Fitting a minibinder to a strand edge on a VIT domain

An exposed β-strand offers backbone hydrogen bonds that almost any other strand could satisfy, so a binder must use its side chains to settle on one alignment. That is the problem posed by this site on the VIT domain of human inter-alpha-trypsin inhibitor heavy chain H6. A 71-residue minibinder pairs its third strand with the target's edge and lays its first helix alongside. All structures and binding outcomes here are computed rather than measured.

Target sequence: GPPVPASSSTKLLMTSYSMRSTVVSRYAHTLVTSVLFNPHAEAHEAIFDLDLPHLAFISNFTMTINNKVYIAEVKEKHQAKKIYEEAHQQGKTAAHVGIRDRESEKFRISTSLAAGTEVTFSLAYEE

Starting binder: QDENILEYDLGGGILKITFISDDKVIVRYDRIAKPGQVVDIERAIRIHNDLVRFFPEDDNLLAMKDKVKIN

Predicted starting complex, target first:
């Protein structure tokens, strides 16, 4: 039967996904592009925990809305997290990339999409 | 040449491995199915990452073509 609508059924829709890695000897560059859509009347979050290969680092994270590109900071700055949280609280589209564990290549990508918004996220990382 | 390309259908998208030269390979995954196939994306991510790890340190990547395994 259909799922019960009482919980967590109000999630962002992933309408497209692409990964591309160029590997040259001991070097790899990977670009991940994903399109998310919020079909709901309120802002919603999607949180992704990302475990990168050893010694990998994120070189770029962008958000594209209506052909306008916004570059997100990739840092453990508490100010950037606060700015994200305030934008989400106001129902605005925002994204933040934080470090989940100091000792590893574990990152948390927090995204918030305003009601009825389609956003393209692009993540580039190197290793 | 097409013989330097491997393609695999992962049930929601196509994984393509292109051997450009002895020291360069491109691994790509593009989703071609409806948006509701999240599970296929997780498997595709794991396979993609394993392949990038598989290719990193060989002077003759073309020779590795026959050793590729997709789970």
């Amino acid at each position: 039967g259909p799922p019960v609508p009482a919980s967590s059924s109000t999630k962002l829709l992933m309408t497209s996904y692409s990964m591309r890695s160029t590997v040259v000897s001991r070097y790899a560059h990977t670009l991940v592009t994903s399109v998310l859509f919020n079909p709901h009347a309120e802002a919603h979050e999607a949180i992704f925990d990302l475990d990168l290969p050893h010694l990998a680092f994120i070189s770029n994270f962008t958000m594209t809305i209506n052909n306008k590109v916004y570059i997100a900071e990739v840092k453990e700055k508490h100010q950037a997290k606060k700015i994200y949280e305030e934008a989400h609280q106001q129902g605005k589209t925002a994204a933040h990339v934080g470090i989940r564990d100091r000792e590893s290549e574990k990152f948390r990508i927090s995204t918030s999409l305003a009601a009825g918004t389609e956003v393209t996220f692009s993540l580039a990382y190197e290793e | 040449q097409d013989e330097n390309i491997l393609e695999y259908d992962l049930g929601g998208g196509i994984l393509k491995i292109t051997f450009i030269s002895d020291d360069k390979v491109i691994v790509r995954y593009d989703r071609i199915a409806k948006p509701g196939q999240v599970v296929d994306i997780e498997r595709a991510i794991r396979i993609h990452n394993d392949l990038v790890r598989f290719f990193p340190e060989d002077d003759n990547l073309l020779a590795m073509k026959d050793k590729v395994k997709i789970n």

Target residues are always identified as such; all others belong to the binder. Each mutant is built on the running best and compared with it, and its mutations are dropped unless stated otherwise.

Pro56, at the end of the first helix, only grazes target Val23, Ser25 and Arg26, while loop residue Asp58 has no lasting contact. Do P56M and D58A weaken or strengthen predicted binding? They strengthen it, and both are kept. Met56 lies against target Arg26, Tyr27, Ala28 and Glu127. Its longer reach probably helps, though the two mutations are not tested separately.

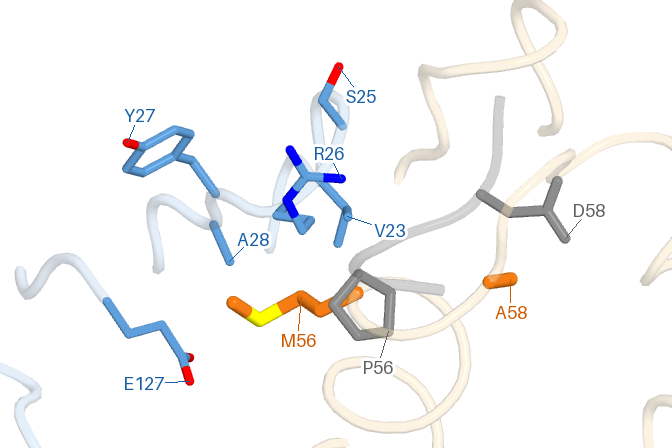
P56M and D58A near target Arg26, Tyr27 and Glu127, with old side chains gray, new ones orange and target residues blue. The close-ups each come from a single predicted structure, whose polar contacts are dashed; only those that persist from model to model count as bonds in the text.

Asp23 and Val25 make backbone hydrogen bonds to target Ser25 and Val23 respectively, Val25 also nestles against its partner, and Asp30 hydrogen-bonds to target Ser18. Do D23M, V25W and D30S reduce the modelled hold? Yes, the hold is reduced. The backbone bonds survive, but the valine packing and the bond to target Ser18 disappear. Either loss could matter.

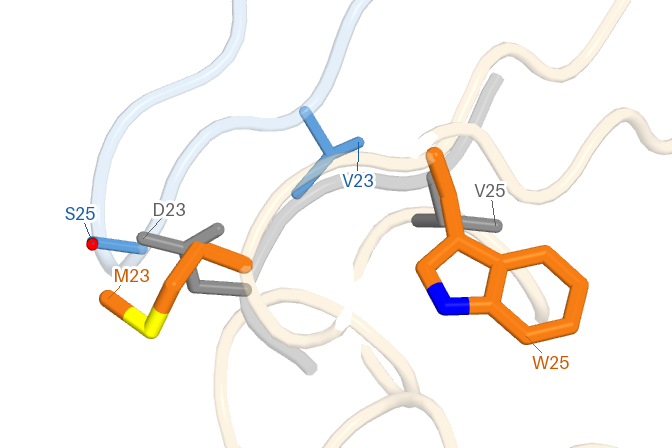
D23M and V25W beside target Val23 and Ser25.

Arg31, on the pairing strand, hydrogen-bonds to the backbones of target Met14 and Tyr17 and rests against both. Helix residue Ile41 touches the same tyrosine. Do R31V and I41L reduce predicted affinity? Yes, sharply. The binder shifts, Val31 keeps only its backbone pairing, and Leu41 meets target Thr10, Met14 and Phe48. Lost packing around target Tyr17 is a plausible cause.

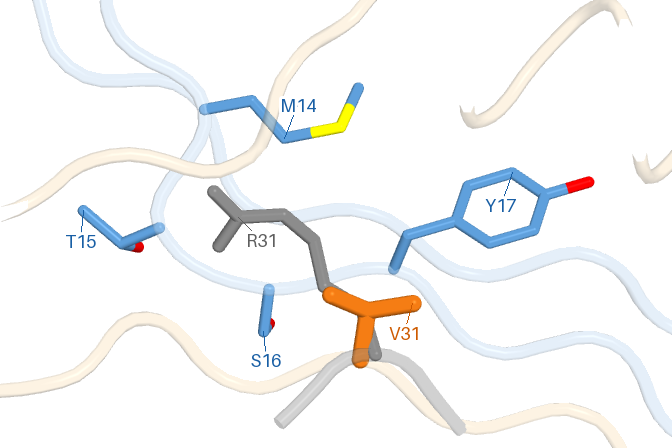
R31V beside target Met14 through Tyr17.

On the strand, Lys24 touches target Val24, while Tyr29 touches target Tyr17 and pairs with target Met19. Helix residue Phe55 brushes target Val23. Should we expect K24F, Y29L and F55M to boost binding? No, expect a steep decline. Leu29 keeps its contacts and Phe24 adds target Thr22, but the binder moves, and Val25 and Arg31 lose packing. No single mutation can be blamed.

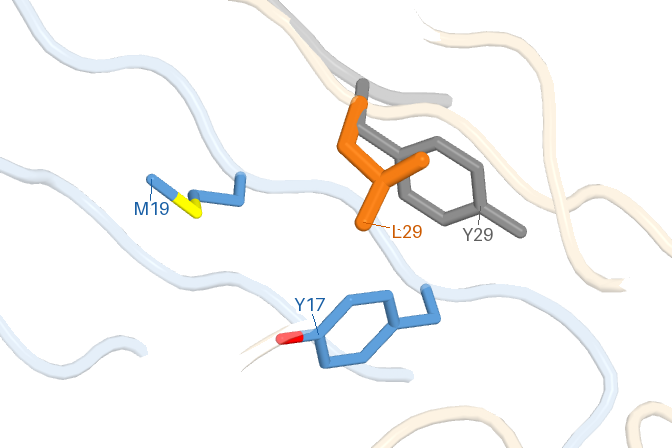
Y29L beside target Tyr17 and Met19.

Arg31 engages target Met14 and Tyr17, while Ala33 in the following loop has no settled partner. Do R31V and A33P weaken the computed interaction? No, it is essentially unaffected. Val31 gives up target Met14 but still leans on target Tyr17, which may suffice. Pro33 just skims target Met14 through Ser16.

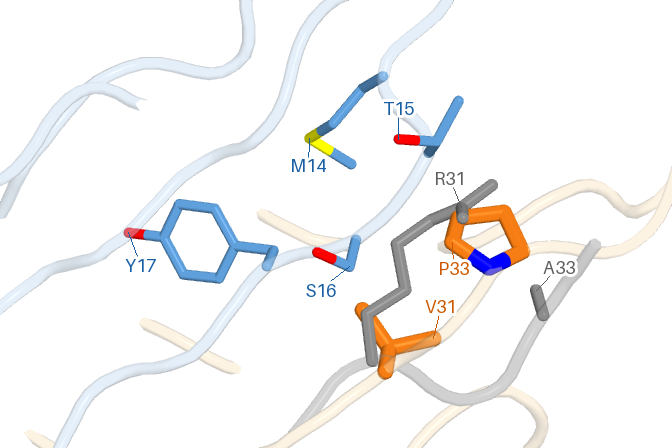
R31V and A33P alongside target Met14 through Tyr17.

Is R31V alone, replacing that same arginine at target Met14 and Tyr17, predicted to bind less well than the running best? Yes, less well. The binder shifts, and both Val31 and Ile41 lose side-chain contact with target Tyr17. A33P therefore offsets this cost in the previous mutant, perhaps because proline stiffens the loop.

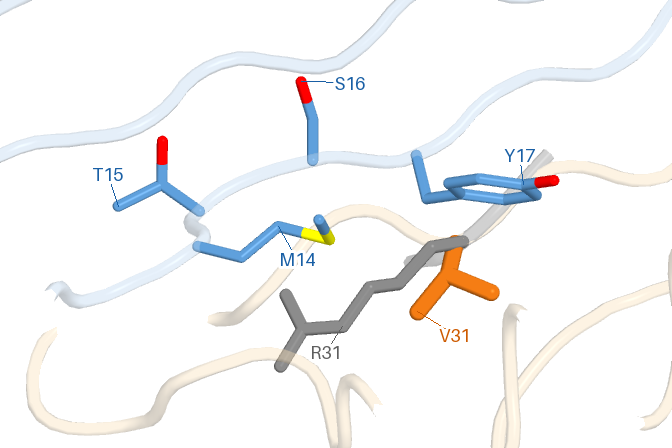
R31V with target Met14, Thr15, Ser16 and Tyr17.

Arg31 and Ile41 both meet target Tyr17, and helix residue Asn49 scarcely reaches target Met19 and Tyr125. Do R31V, I41L and N49R weaken or strengthen predicted binding? Neither; it is steady. Val31 and Leu41 both stay on target Tyr17. Adding N49R cancels the large penalty of the other two, yet Arg49 makes no lasting contact that would explain why.

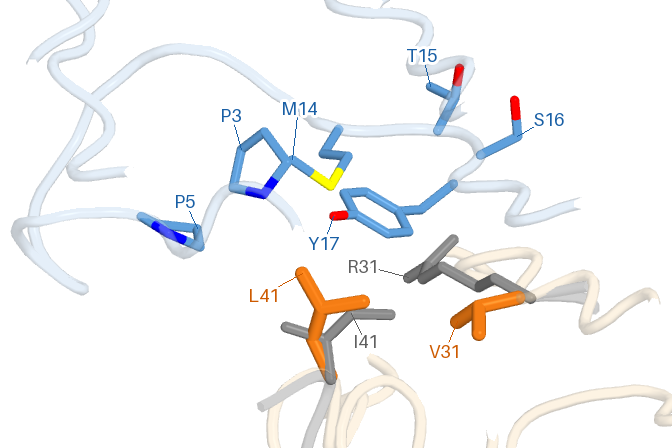
R31V and I41L near target Pro5, Met14 and Tyr17.

Tyr29 rests on target Tyr17 and pairs with the backbone of target Met19. Does Y29W loosen the modelled hold? No, the hold is about the same. Trp29 preserves both contacts, so the larger ring seems to fit without offering an advantage.

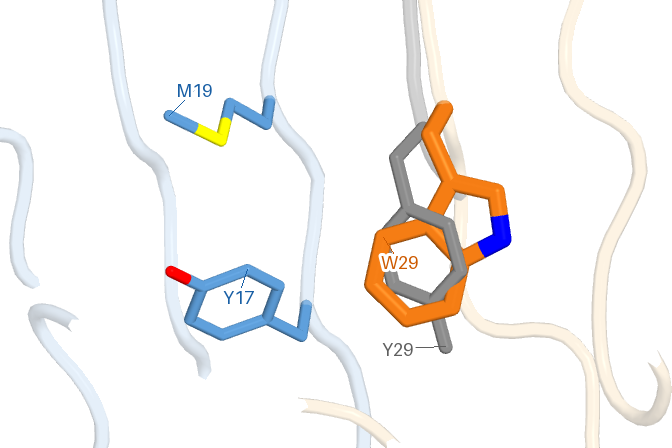
Y29W beside target Tyr17 and Met19.

From the helix, His48 contacts target Met19 and Arg20 and hydrogen-bonds to target Ser21. Does H48Q reduce predicted affinity? No, it leaves it much as it is. Gln48 keeps the serine bond and adds one to the backbone of target Met19. Its amide apparently substitutes for histidine's polar ring.

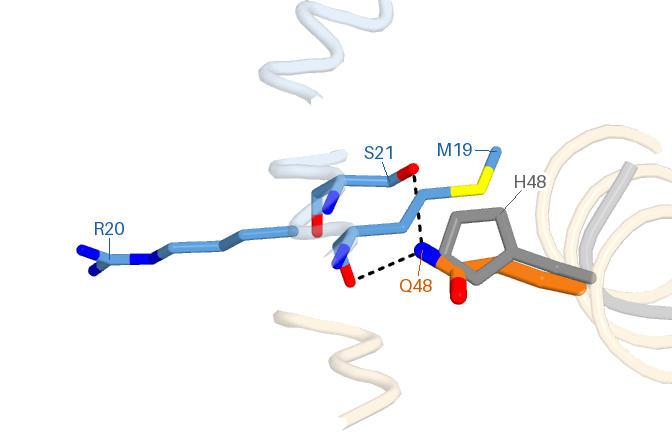
H48Q with target Met19, Arg20 and Ser21.

Val27 pairs with target Ser21 and Arg31 with target Tyr17, while Phe55 grazes target Val23. Should we expect V27E, R31L and F55H to boost binding? No, expect a decline. The strand slips by two residues, pairing Glu27 with target Val23 and Leu31 with target Met19. This alignment seems less favorable, but which mutation causes it is unclear.

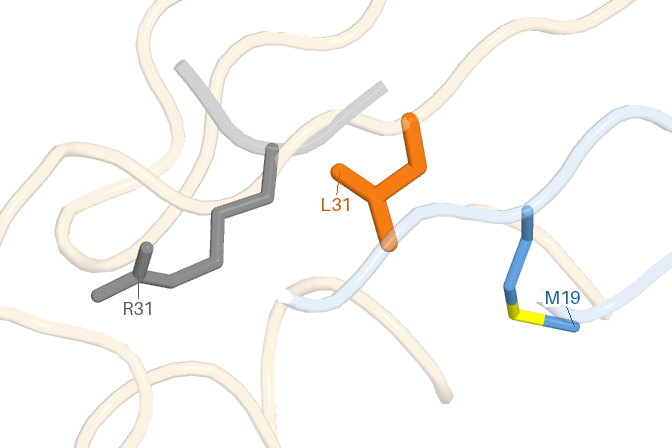
R31L near target Met19, with the earlier binder laid onto the mutant's pose.

Ala33 has no steady partner, Ile41 touches target Tyr17, and Asn49 brushes target Met19 and Tyr125. Do A33P, I41L and N49K weaken the computed interaction? No, it tightens slightly, and all three join the running best. Leu41 spans target Met14 and Tyr17, while Lys49 lies along target Met19 and hydrogen-bonds to the backbone of target Asp51. Lysine's hydrocarbon stem and charged tip seem suited to this double role, though the credit may be shared.

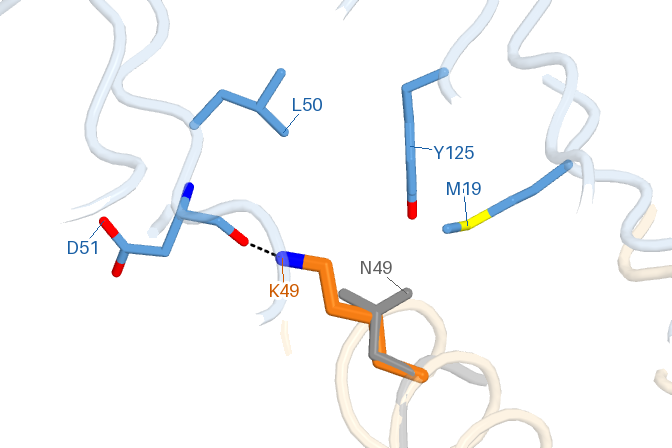
N49K among target Met19, Leu50, Asp51 and Tyr125.

Asp30 now only skims target Tyr17 and Ser18, His48 covers target Met19 through Ser21, and Ala58 grazes target Arg26. Is the D30I, H48K and A58L mutant predicted to bind less well than the running best? Yes, far less well. Lys48 retains the bond to target Ser21 but packs less broadly. Asp23 unpairs from target Ser25, and Arg31 and Leu41 lose packing with target Met14, suggesting that both ends of the interface loosen.

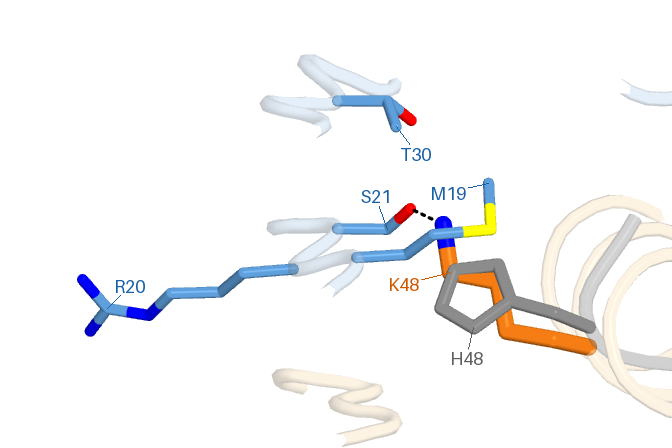
H48K near target Met19, Arg20 and Ser21.

Strand residue Arg28 sits against target Arg20, placing two positive charges together. Does R28D weaken or strengthen predicted binding? Neither; it holds steady. Asp28 forms a salt bridge with that arginine, but His48 loses some packing. That loss, or the cost of stripping water from the charges, may cancel the attraction.

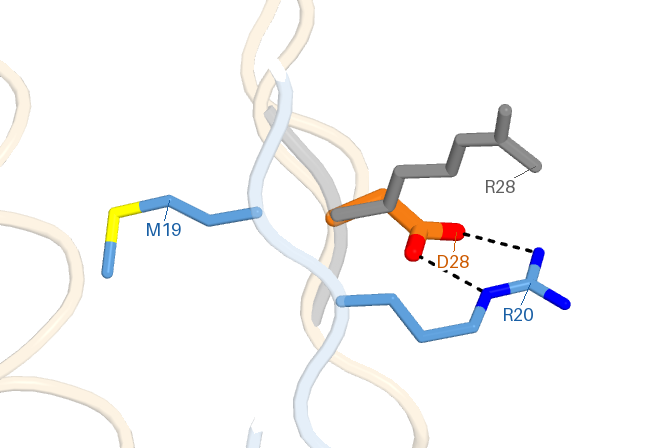
R28D beside target Met19 and Arg20.

Arg28 faces target Arg20, helix residue Ile45 covers target Tyr17 and Met19, and Met56 engages target Arg26 through Ala28 and Glu127. Do R28D, I45F and M56F reduce the modelled hold? No, it hardly changes. The salt bridge forms again, Phe56 keeps most of methionine's partners, and Phe45 trades target Tyr17 for the target's Leu50 and N-terminus. Lys49 loses its hydrogen bond, so gains and losses may balance.

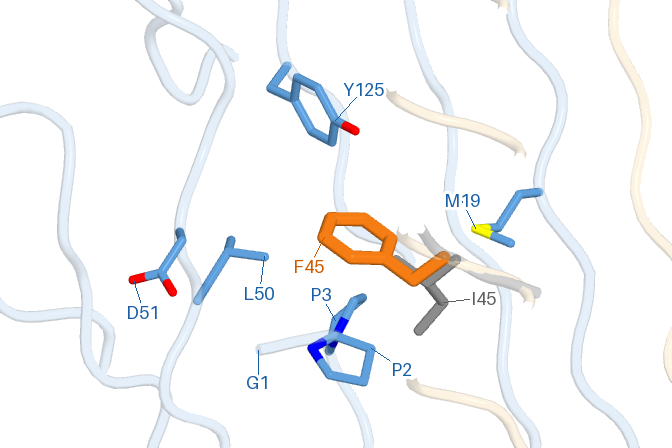
I45F among target Gly1 through Pro3, Met19 and Leu50.

Val27 pairs with target Ser21, while Tyr29 and Ile45 each contact target Tyr17 and Met19. Do V27A, Y29V and I45V reduce predicted affinity? Yes, they reduce it. Backbone pairing persists and Val45 keeps its partners, but Val29 and Arg31 no longer pack against target Tyr17, and Arg31 also releases target Met14. Shrinking three side chains together may leave too little support.

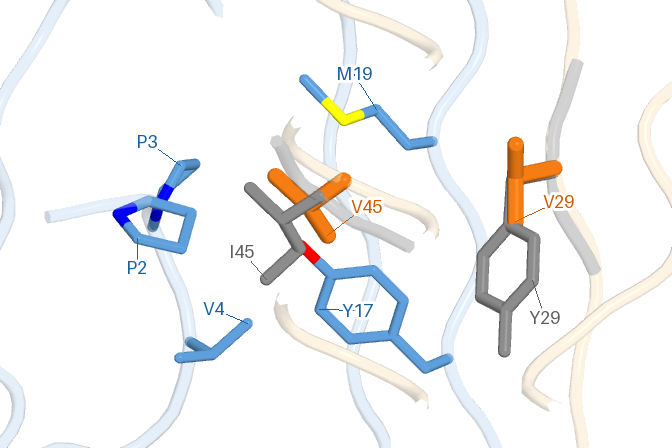
I45V and Y29V near target Pro2 through Val4, Tyr17 and Met19.

Val27 pairs with target Ser21, and Lys49 links target Met19 and Asp51. Should we expect V27I and K49R to boost binding? No, expect little change. These conservative replacements preserve the contacts, and Arg49's extra reach to target Pro53 apparently adds little.

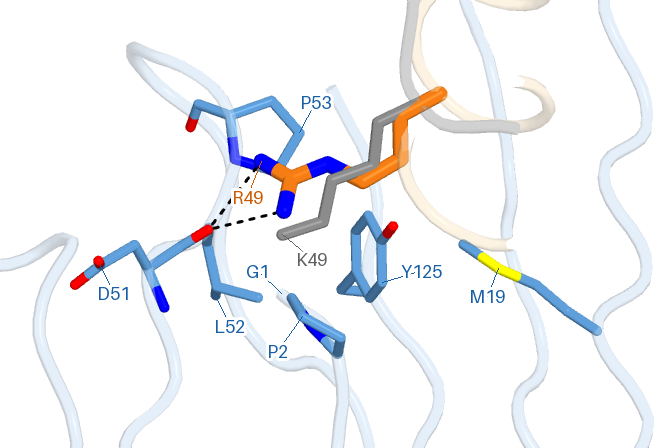
K49R near target Met19, Asp51 and Pro53.

Tyr29 still leans on target Tyr17 and pairs with target Met19. Does Y29L alone weaken the computed interaction? No, the interaction tightens, and the mutation is kept. Leu29 retains the backbone pairing but leaves the tyrosine, while Asp30 regains its hydrogen bond to target Ser18. Leucine may let the strand settle more comfortably, although the contacts explain this only partly. Its earlier appearance in a poorly ranked triple mutant says little about its own effect.

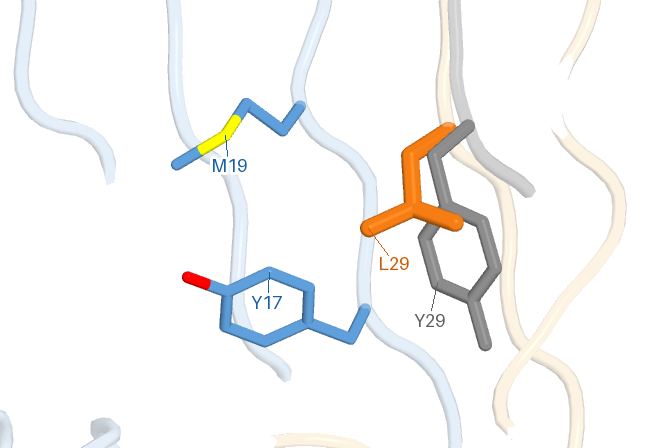
Y29L with target Tyr17 and Met19.

Leu61, on the second helix, makes only glancing contact with target Val23. Is the L61I mutant predicted to bind less well than the running best? No, about as well. Ile61 is similarly peripheral, which probably makes its branching unimportant.

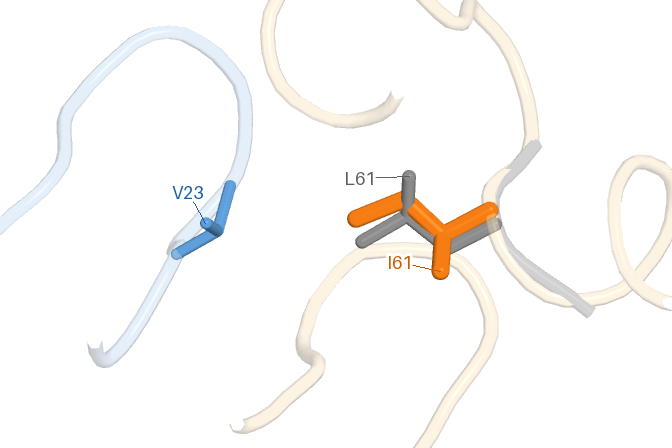
L61I near target Val23.

Arg31 hydrogen-bonds to the backbones of target Met14 and Tyr17 and rests on the tyrosine. Does R31V weaken or strengthen predicted binding in this background? Neither; it is steady. Val31 loses the bond to target Met14 but keeps both pairing and packing with target Tyr17. Pro33 is now present, consistent with its earlier cushioning of this mutation.

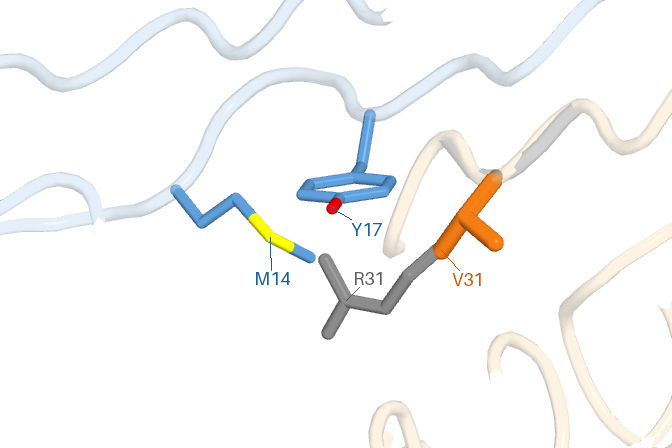
R31V beside target Met14 and Tyr17.

The best design overall carries Y29L, A33P, I41L, N49K, P56M and D58A. It is predicted to bind far better than the start, with a confidently modelled interface.

Final binder: QDENILEYDLGGGILKITFISDDKVIVRLDRIPKPGQVVDLERAIRIHKDLVRFFMEADNLLAMKDKVKIN

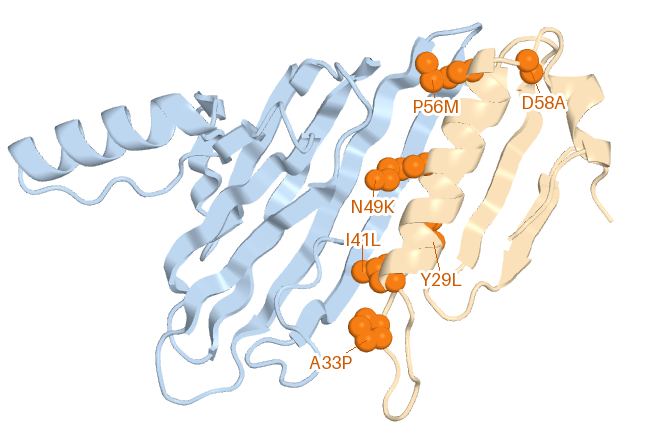
The whole final complex, with the target pale blue, the binder pale orange and side chains that differ from the start as orange spheres.

The predictions favor a strand whose positions 23, 25, 27, 29 and 31 pair with target Ser25, Val23, Ser21, Met19 and Tyr17 respectively. Along it they favor leucine over tyrosine at 29 and a side chain at 31 that stays against target Tyr17. Arginine does this, whereas valine needs help, such as proline at 33. Valines at 25 and 27 and aspartate at 30 are reasonable to retain, though none is tested alone.

On the helix, the favored combination puts aliphatic side chains at 41 and 45 over target Met14, Tyr17 and Met19, histidine or glutamine at 48, and a long basic residue at 49 reaching the backbone of target Asp51. A large nonpolar residue at 56 covers the patch around target Tyr27.

The predictions give no reward for a salt bridge to target Arg20 or a larger ring at 29. They argue against shrinking 27, 29 and 45 together, and against combinations that loosen the ends of the paired strand or move the binder out of alignment.